Our target is a Roadblock/LAMTOR2 domain-containing protein from Thermoplasmata.

Here is its sequence: MGLCSFFNLEKFIIAFYDIKIPIGEKMQEKHYKRILSDLESSADVENSFIVSRDGLLIYPEKSGDFNAEAFAAMGATLLGAAEAAVDEMSGGLPTMVVVRTRKFNIIATGAGPKAMLAVVTSSHDIDAVYRAMEKAAKEIDSII

And here is the starting minibinder: NEEEEEIEKEIEILIILIETTLEIRAEIKKNTPPGDREARKIVTSLRLEINDLNYKLFKAKAKL

The two are predicted to dock like this:
């Protein structure tokens, strides 16, 4: 009884480790790829990510150099906390959240009620990157 | 080994917490009329908790 339970639980846990993105959102991968490719072509962006509001990475599936899934979860936390803070001030919605480091910048913005967009950039021109992100975010919202 | 078993146990606990938190959020949404500001604040807090739990889950998975 216990061995069968442990074996079945282990298989369940392994399957659950694969984050489940709703099927409709995953079937948009060609469109997500085009949108992020256009963003990366039009602005000095090193990495870009489409993330659900629950912190699940929608696209790209993986990034080989770091834990993109953990990054996406925290990106959603940053934007969600910013939205809550701005709401307490009756300020509507934030345009973007910017994290400046000595080596790069992270910019996060909403992409409709279901998703958000995050980029990593070493560009000094945050506003130029954001304008490209705003266009991409509207496209993501229209197809998600 | 003992380190890997501890990580796997952490992952199991995180998955349970995520599922429980999702169920609580769904129940609150189901039982709350639209426009209830206090319920909206609770739902927002649960979403932020889900994000934090997902972060911890993905960090733990990376250790394996």
């Amino acid at each position: 009884m216990g061995l069968c339970s442990f074996f079945n639980l282990e298989k369940f846990i392994i399957a659950f480790y694969d984050i489940k993105i709703p099927i409709g959102e995953k079937m948009q991968e060609k469109h997500y790829k085009r949108i992020l490719s256009d963003l990366e072509s039009s602005a000095d962006v090193e990495n870009s990510f489409i993330v659900s509001r629950d912190g699940l990475l929608i696209y790209p599936e993986k990034s080989g150099d770091f834990n993109a899934e953990a990054f996406a979860a925290m990106g959603a936390t940053l934007l969600g906390a910013a939205e809550a803070a701005v709401d307490e001030m009756s300020g509507g919605l934030p345009t973007m959240v910017v994290v400046r480091t000595r080596k790069f910048n992270i910019i996060a913005t909403g992409a409709g009620p279901k998703a958000m967009l995050a980029v990593v950039t070493s560009s000094h021109d945050i506003d130029a990157v954001y304008r490209a992100m705003e266009k991409a975010a509207k496209e993501i919202d229209s197809i998600i | 080994n003992e380190e890997e078993e501890e990580i796997e146990k952490e992952i199991e606990i995180l998955i349970i917490l995520i599922e429980t938190t999702l169920e609580i959020r769904a129940e609150i949404k189901k039982n709350t009329p639209p426009g209830d500001r206090e319920a909206r604040k609770i739902v927002t807090s649960l979403r932020l908790e889900i994000n934090d739990l997902n972060y911890k889950l993905f960090k733990a998975k990376a250790k394996l």

Every structure and every effect on binding that follows is a computed prediction, presumably a sensible guess, but never a measurement.

We begin with F58A, in the binder's second helix, and predicted affinity rises sharply. With phenylalanine here, the binder has no reliable placement on the target. With alanine it settles in, resting against target E69 and A70 and making a backbone hydrogen bond to target N67. The likely reading is that a methyl group lets the helix approach where a ring gets in the way. This mutant becomes the parent sequence, the one we edit and compare against.

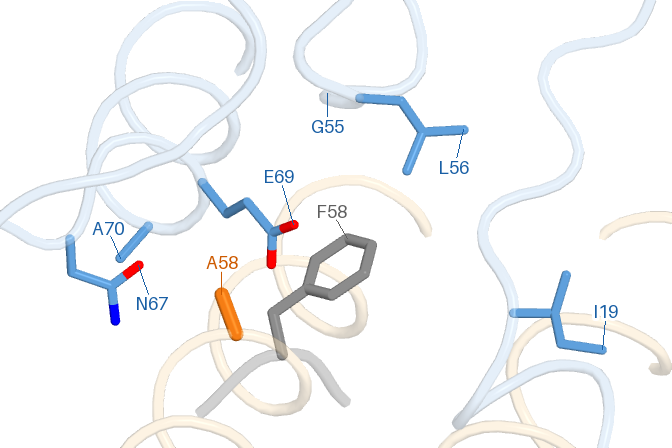
F58A beside target N67, E69 and A70, with the old side chain in gray, the new one in orange and target residues in blue. Each close-up shows one of several predicted models, with close polar atoms joined by dashes; only those that persist from model to model count as bonds in the text.

Next comes E12Q/N54M/K59H/L64W, which ranks far lower. In the parent sequence, binder N54 hydrogen-bonds to the backbone of target D54 and leans on target L56, while binder K59 lies against target A70. The mutant cannot be placed with confidence. Methionine lacks asparagine's hydrogen-bonding amide, which makes it a suspect, but any of the four edits could contribute.

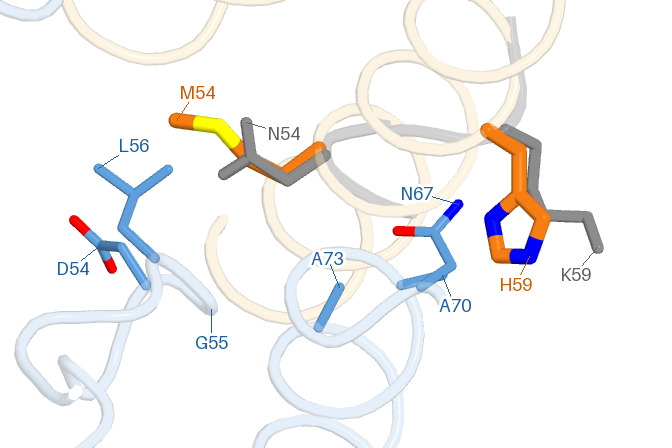
N54M and K59H laid onto the parent sequence's pose, near target D54, L56 and A70.

With I16V/R40K/I50F/L64V, the modelled interaction gets much weaker, and no clear binding arrangement remains. Beforehand, binder R40 forms a salt bridge with target D87, binder I50 rests on target D54, and binder I16 only grazes target I13. A shorter reach at position 40 or a bulky ring at 50 might be responsible, but we can't separate them.

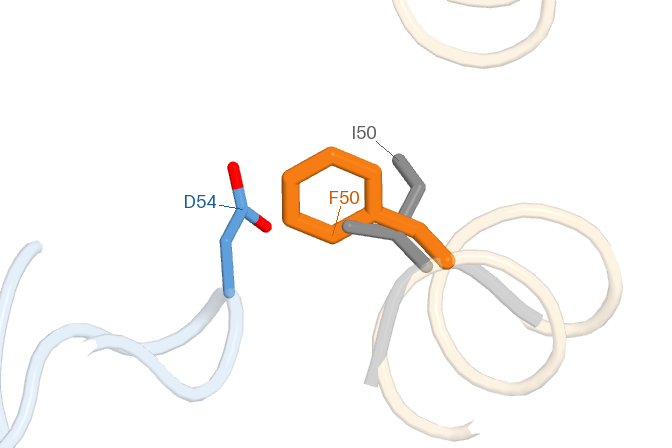
I50F laid onto the parent sequence's pose, beside target D54.

Now take Y55F, which removes just a hydroxyl from the second helix. It is predicted to weaken binding. Either ring lies against target A70 and M74, and binder E19 even gains a contact with target F12. So tyrosine is preferred, though the contacts don't tell us why.

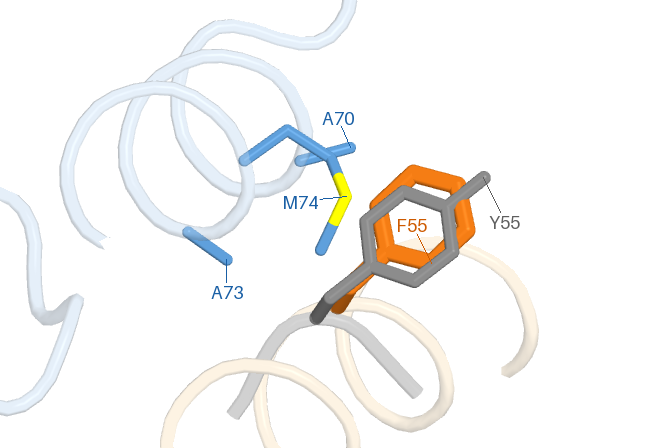
Y55F with target A70, A73 and M74.

What about N54Q? Predicted affinity falls steeply, and the binder no longer has a dependable pose. Glutamine offers the same amide as asparagine, carried one methylene farther out. That suggests the hydrogen bond to the backbone of target D54 depends on reach as well as on having a suitable chemical group.

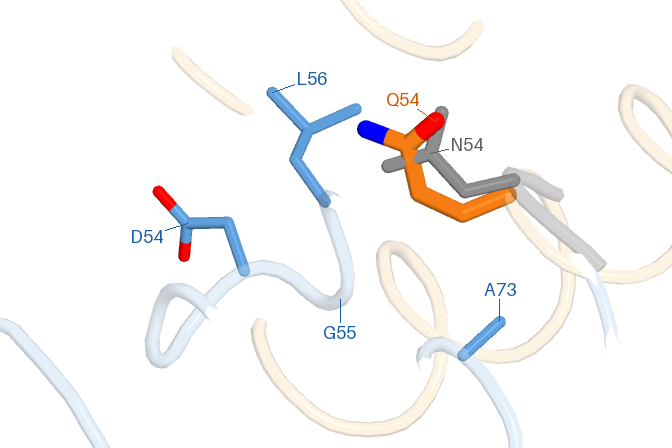
N54Q with target D54, G55, L56 and A73.

Over on the first helix, R25Y ranks far below the parent sequence. Binder R25 forms a salt bridge with target D54, and with tyrosine there the complex becomes uncertain. A neutral ring cannot replace a long, positively charged side chain, so the loss of that charge pairing is a plausible cause.

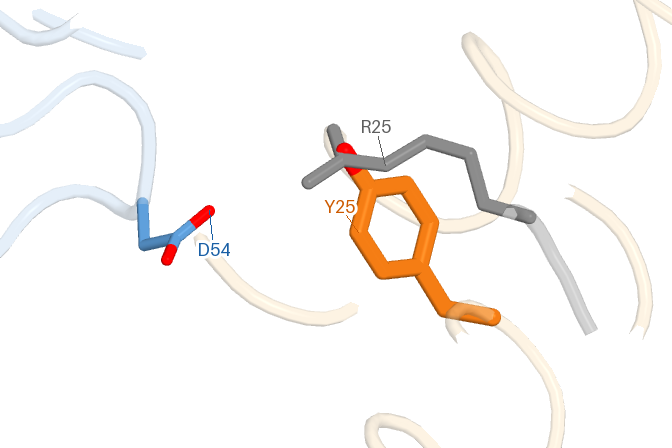
R25Y beside target D54.

The mutant L22P/K59R/K61E/A62L is predicted to weaken binding greatly, leaving no trustworthy pose. Binder K61 normally pairs with target E69, so a glutamate there would set acid against acid. Binder L22 only brushes target D54, but proline could distort the first helix around it. Both are reasonable explanations, and neither is tested alone.

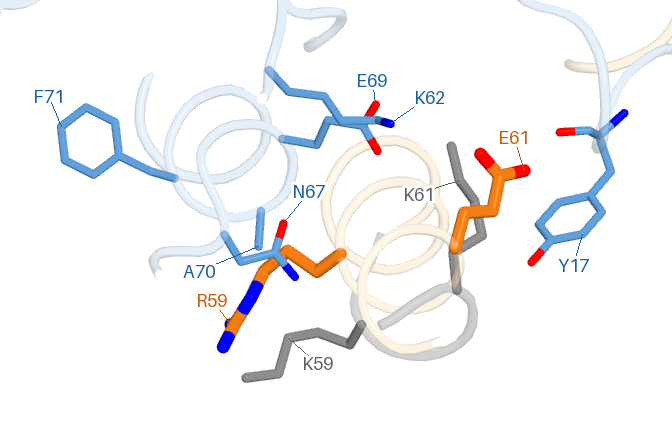
K61E and K59R laid onto the parent sequence's pose, near target K62, N67, E69 and A70.

For R40V/N51D/K61L/L64Y, predicted affinity drops a long way, and the binder's position is unresolved. These edits remove the positive charges that pair with target D87 and E69. They also replace binder N51, which hydrogen-bonds to the backbone of target G55 and A76. An aspartate side chain cannot donate such bonds, which may be part of the trouble.

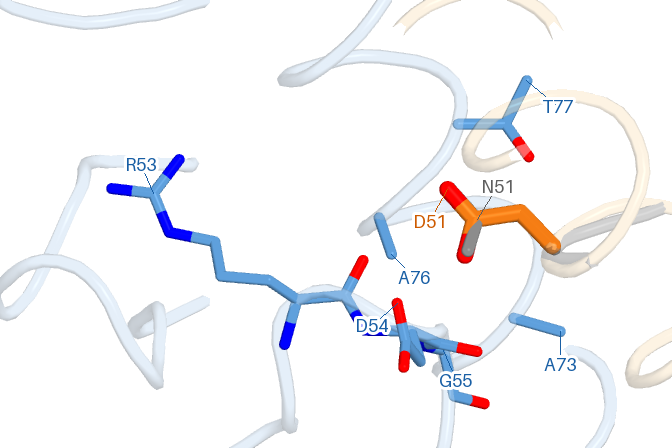
N51D laid onto the parent sequence's pose, among target G55, A76 and T77.

At the binder's tail, L64I leaves predicted affinity about where it was. Neither side chain makes lasting contact with the target, which probably explains the indifference. A contact appears between binder E19 and target F12 without any clear benefit, and we keep leucine.

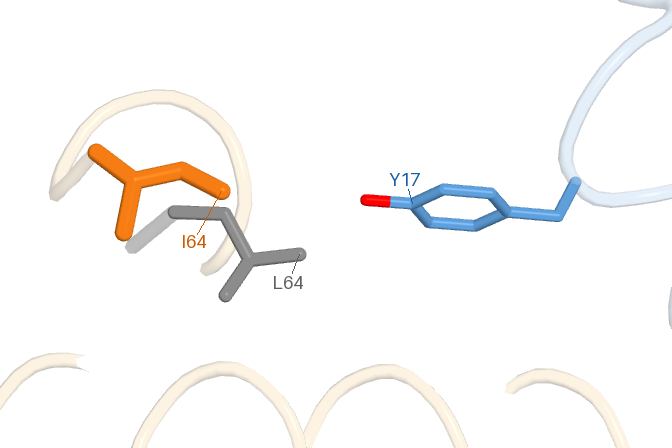
L64I with target Y17.

Then we have N51Q, and the modelled interaction gets stronger. Where asparagine bonds to the backbone of target G55 and A76, glutamine bonds to the backbone of target R53 and to target T77, while lying against target D54 and A76. Its extra length seems to let it link the target's loop and helix more favorably. The gain comes even though binder K41 loses a salt bridge to target E88 and binder L48 leaves target G80. N51Q joins the parent sequence.

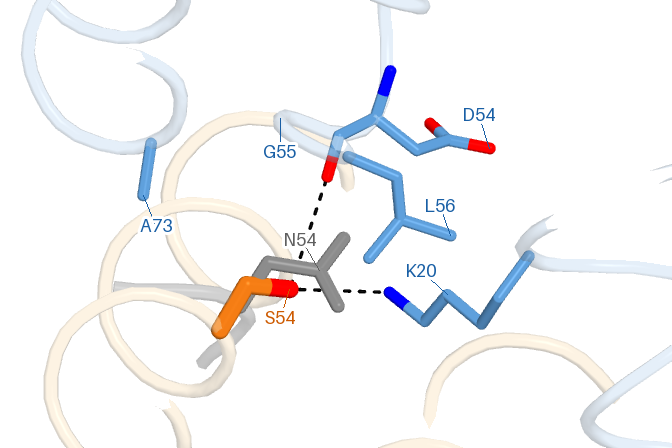
N54S with target K20, D54, G55, L56 and A73.

That caption belongs to a mutant made just before N51Q, on the parent sequence that still carries N51: N54S, which ranks far lower and has no settled pose. Serine can hydrogen-bond, but it is probably too short to reach the backbone of target D54 while also covering target L56, as asparagine does. Only N51Q is carried forward.

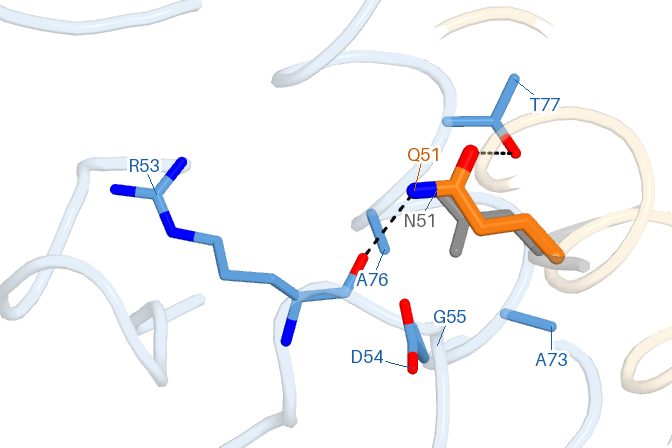
N51Q among target R53, D54, A76 and T77.

With N54H, the ranking is essentially unchanged. Histidine keeps the hydrogen bond to the backbone of target D54 and lies against target G55 as well as L56. Elsewhere, binder I15 meets target Y17, while binder K59 leaves target A70. Histidine and asparagine can hold a donor nitrogen at a similar distance from the backbone, which may be why this edit is tolerated when glutamine and serine are not. The parent sequence keeps N54.

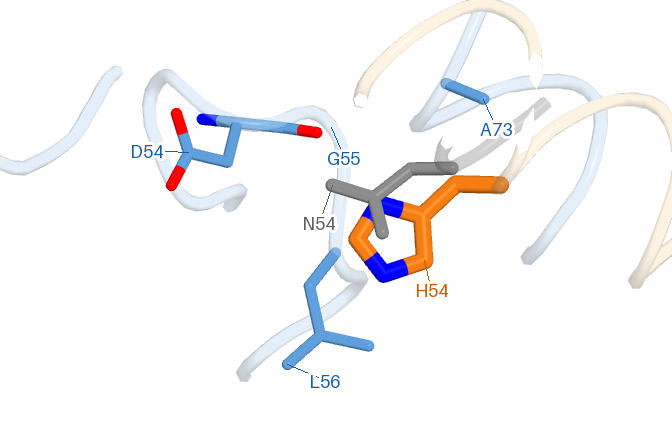
N54H with target D54, G55, L56 and A73.

The combination N1S/L17K/D52I/K56E is predicted to strengthen binding. Binder positions 1, 17 and 56 have no persistent target contact before or after, and position 52 only skims target M74 either way. Isoleucine might suit a neighboring methionine better than aspartate does, but the contacts don't explain the gain, and no single edit can claim it. All four enter the parent sequence.

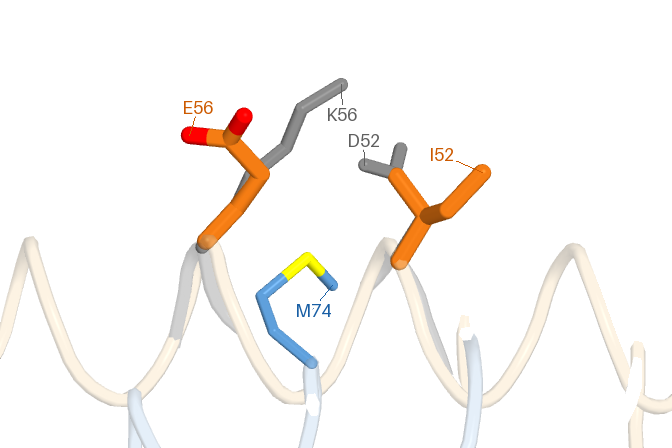
D52I and K56E with target M74.

Now E19I/R25M/R40K/A58F: the modelled interaction becomes far weaker. The binder shifts, and F58 keeps alanine's contacts while adding target L56. Meanwhile binder N54 loses its contact with that leucine, binder K61 loses its salt bridge to target E69, and M25 cannot keep the one to target D54. Binder position 19 also moves from target F16 to I13. Crowding and lost charge pairing may both contribute.

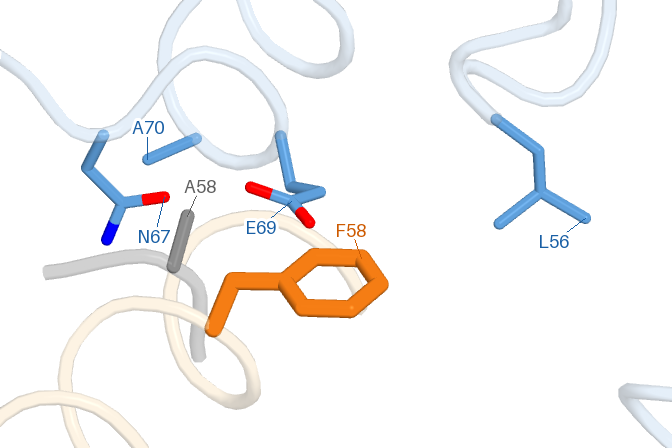
A58F with target L56, N67, E69 and A70.

On its own, A58V makes predicted affinity fall sharply. Valine touches target F66, E69 and A70, but the backbone hydrogen bond to target N67 disappears and the binder moves. Some new contacts form, yet binder Q51 loses its hydrogen bond to target T77 and binder I15 comes off target F16. Apparently even a little branched bulk at this position can disturb distant parts of the interface.

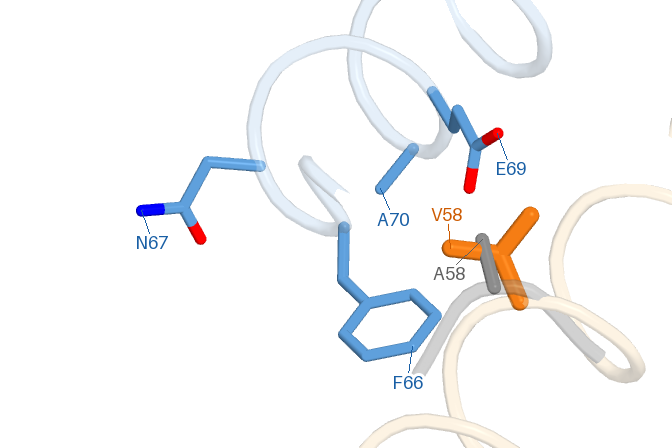
A58V with target F66, N67, E69 and A70.

How about K61L? It ranks about level with the parent sequence. Lysine has a salt bridge to target E69, but also sits near the positive charge of target K20. Leucine gives up both the attraction and the repulsion, and settles against target I13 and Y17 instead. The trade seems to come out even, and K61 stays.

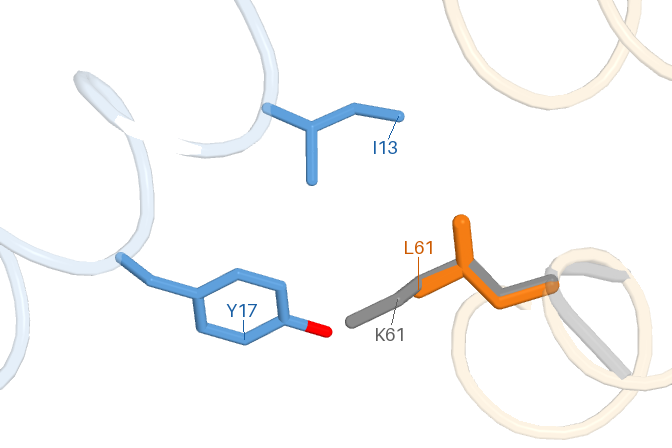
K61L near target I13 and Y17, with the old binder laid onto the new pose.

The mutant E19W/Q51N/I52L/A58H is predicted to bind much more weakly. Binder W19 makes only glancing contact with target F16, N51 returns to its earlier backbone partners, and L52 sits against target M74. Binder H58 keeps alanine's contacts, but binder N54 parts from target L56 and binder K61 from target E69. We saw those same losses in the mutant containing A58F, so bulk at 58 is a suspect, along with undoing N51Q.

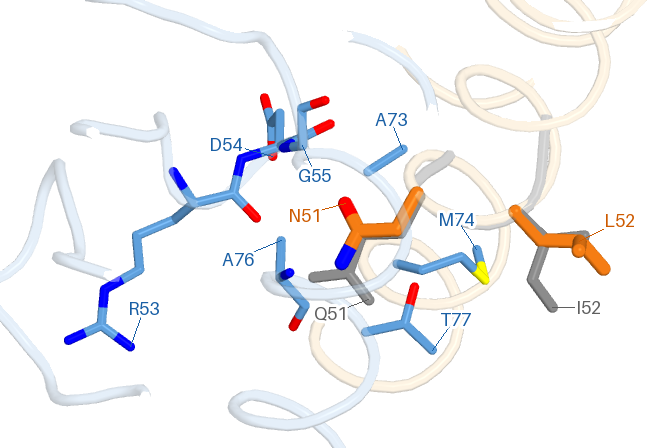
Q51N and I52L with target G55, M74, A76 and T77.

With I15V/I16M/I52V/N54D, the ranking falls a long way, and no convincing complex emerges. In the parent sequence, binder I15 nestles against target F12 and F16, and valine would offer those rings less surface. Aspartate at binder position 54 would remove a hydrogen-bond donor and put a negative charge near target D54. Either could matter, as could the other edits.

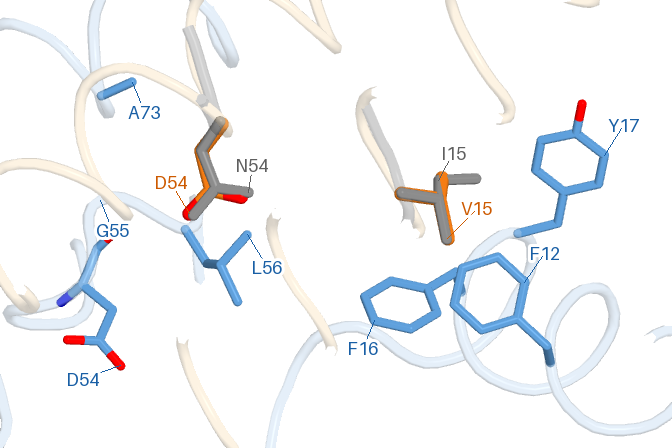
N54D and I15V laid onto the parent sequence's pose, near target F12, F16, D54 and L56.

For E19V/I50N/Q51D/K59Y, predicted affinity is far lower, and the binder's placement is doubtful. All four original residues touch the target: E19 meets target F16, I50 meets target D54, Q51 bonds to target R53 and T77, and K59 meets target A70. A short acid at position 51, close to target D54, looks unfavorable, though this mutant doesn't isolate it.

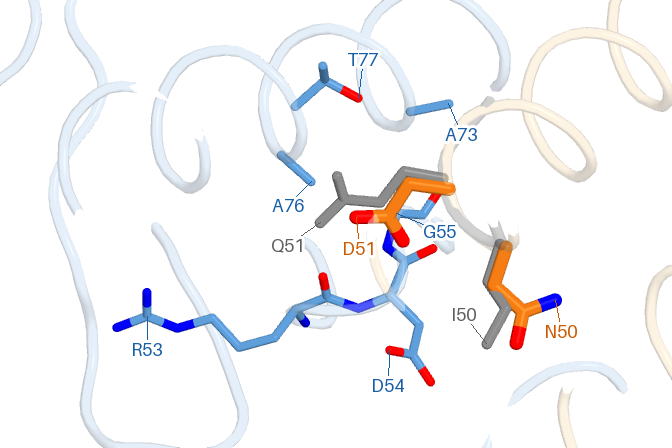
Q51D and I50N laid onto the parent sequence's pose, near target R53, D54, A76 and T77.

So the best design is N1S/L17K/N51Q/D52I/K56E/F58A, which ranks far higher than the start and has a confidently predicted interface.

Here is its sequence: SEEEEEIEKEIEILIIKIETTLEIRAEIKKNTPPGDREARKIVTSLRLEIQILNYELAKAKAKL

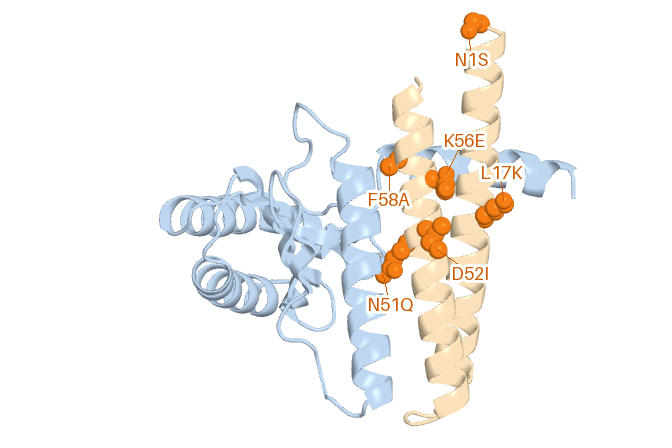
The whole final complex, with the target in pale blue, the binder in pale orange and side chains that differ from the start as orange spheres.

What does this target want from a binder? The predictions favor a second helix lying close against target E69 and A70, with a small alanine at binder position 58. They favor hydrogen-bond donors of suitable reach facing the target loop from R53 to L56: glutamine at binder position 51, which also reaches target T77, and asparagine or histidine at 54. At binder position 55, tyrosine is preferred over phenylalanine against target A70 and M74.

Around that center, the favored design meets target D54 with salt bridges from binder R25 and R47 and with the nonpolar side chain of binder I50, and covers target F12 and F16 with binder I15. Of these, only R25 is tested alone. There is more freedom at binder position 61, where lysine and leucine fare alike, and at 64, where isoleucine can replace leucine.

The predictions argue against added bulk at binder position 58, against glutamine or serine at 54, and against trading R25 for tyrosine. More tentatively, since those edits come only in groups, they also argue against acids at 51 or 54, beside the target's own D54.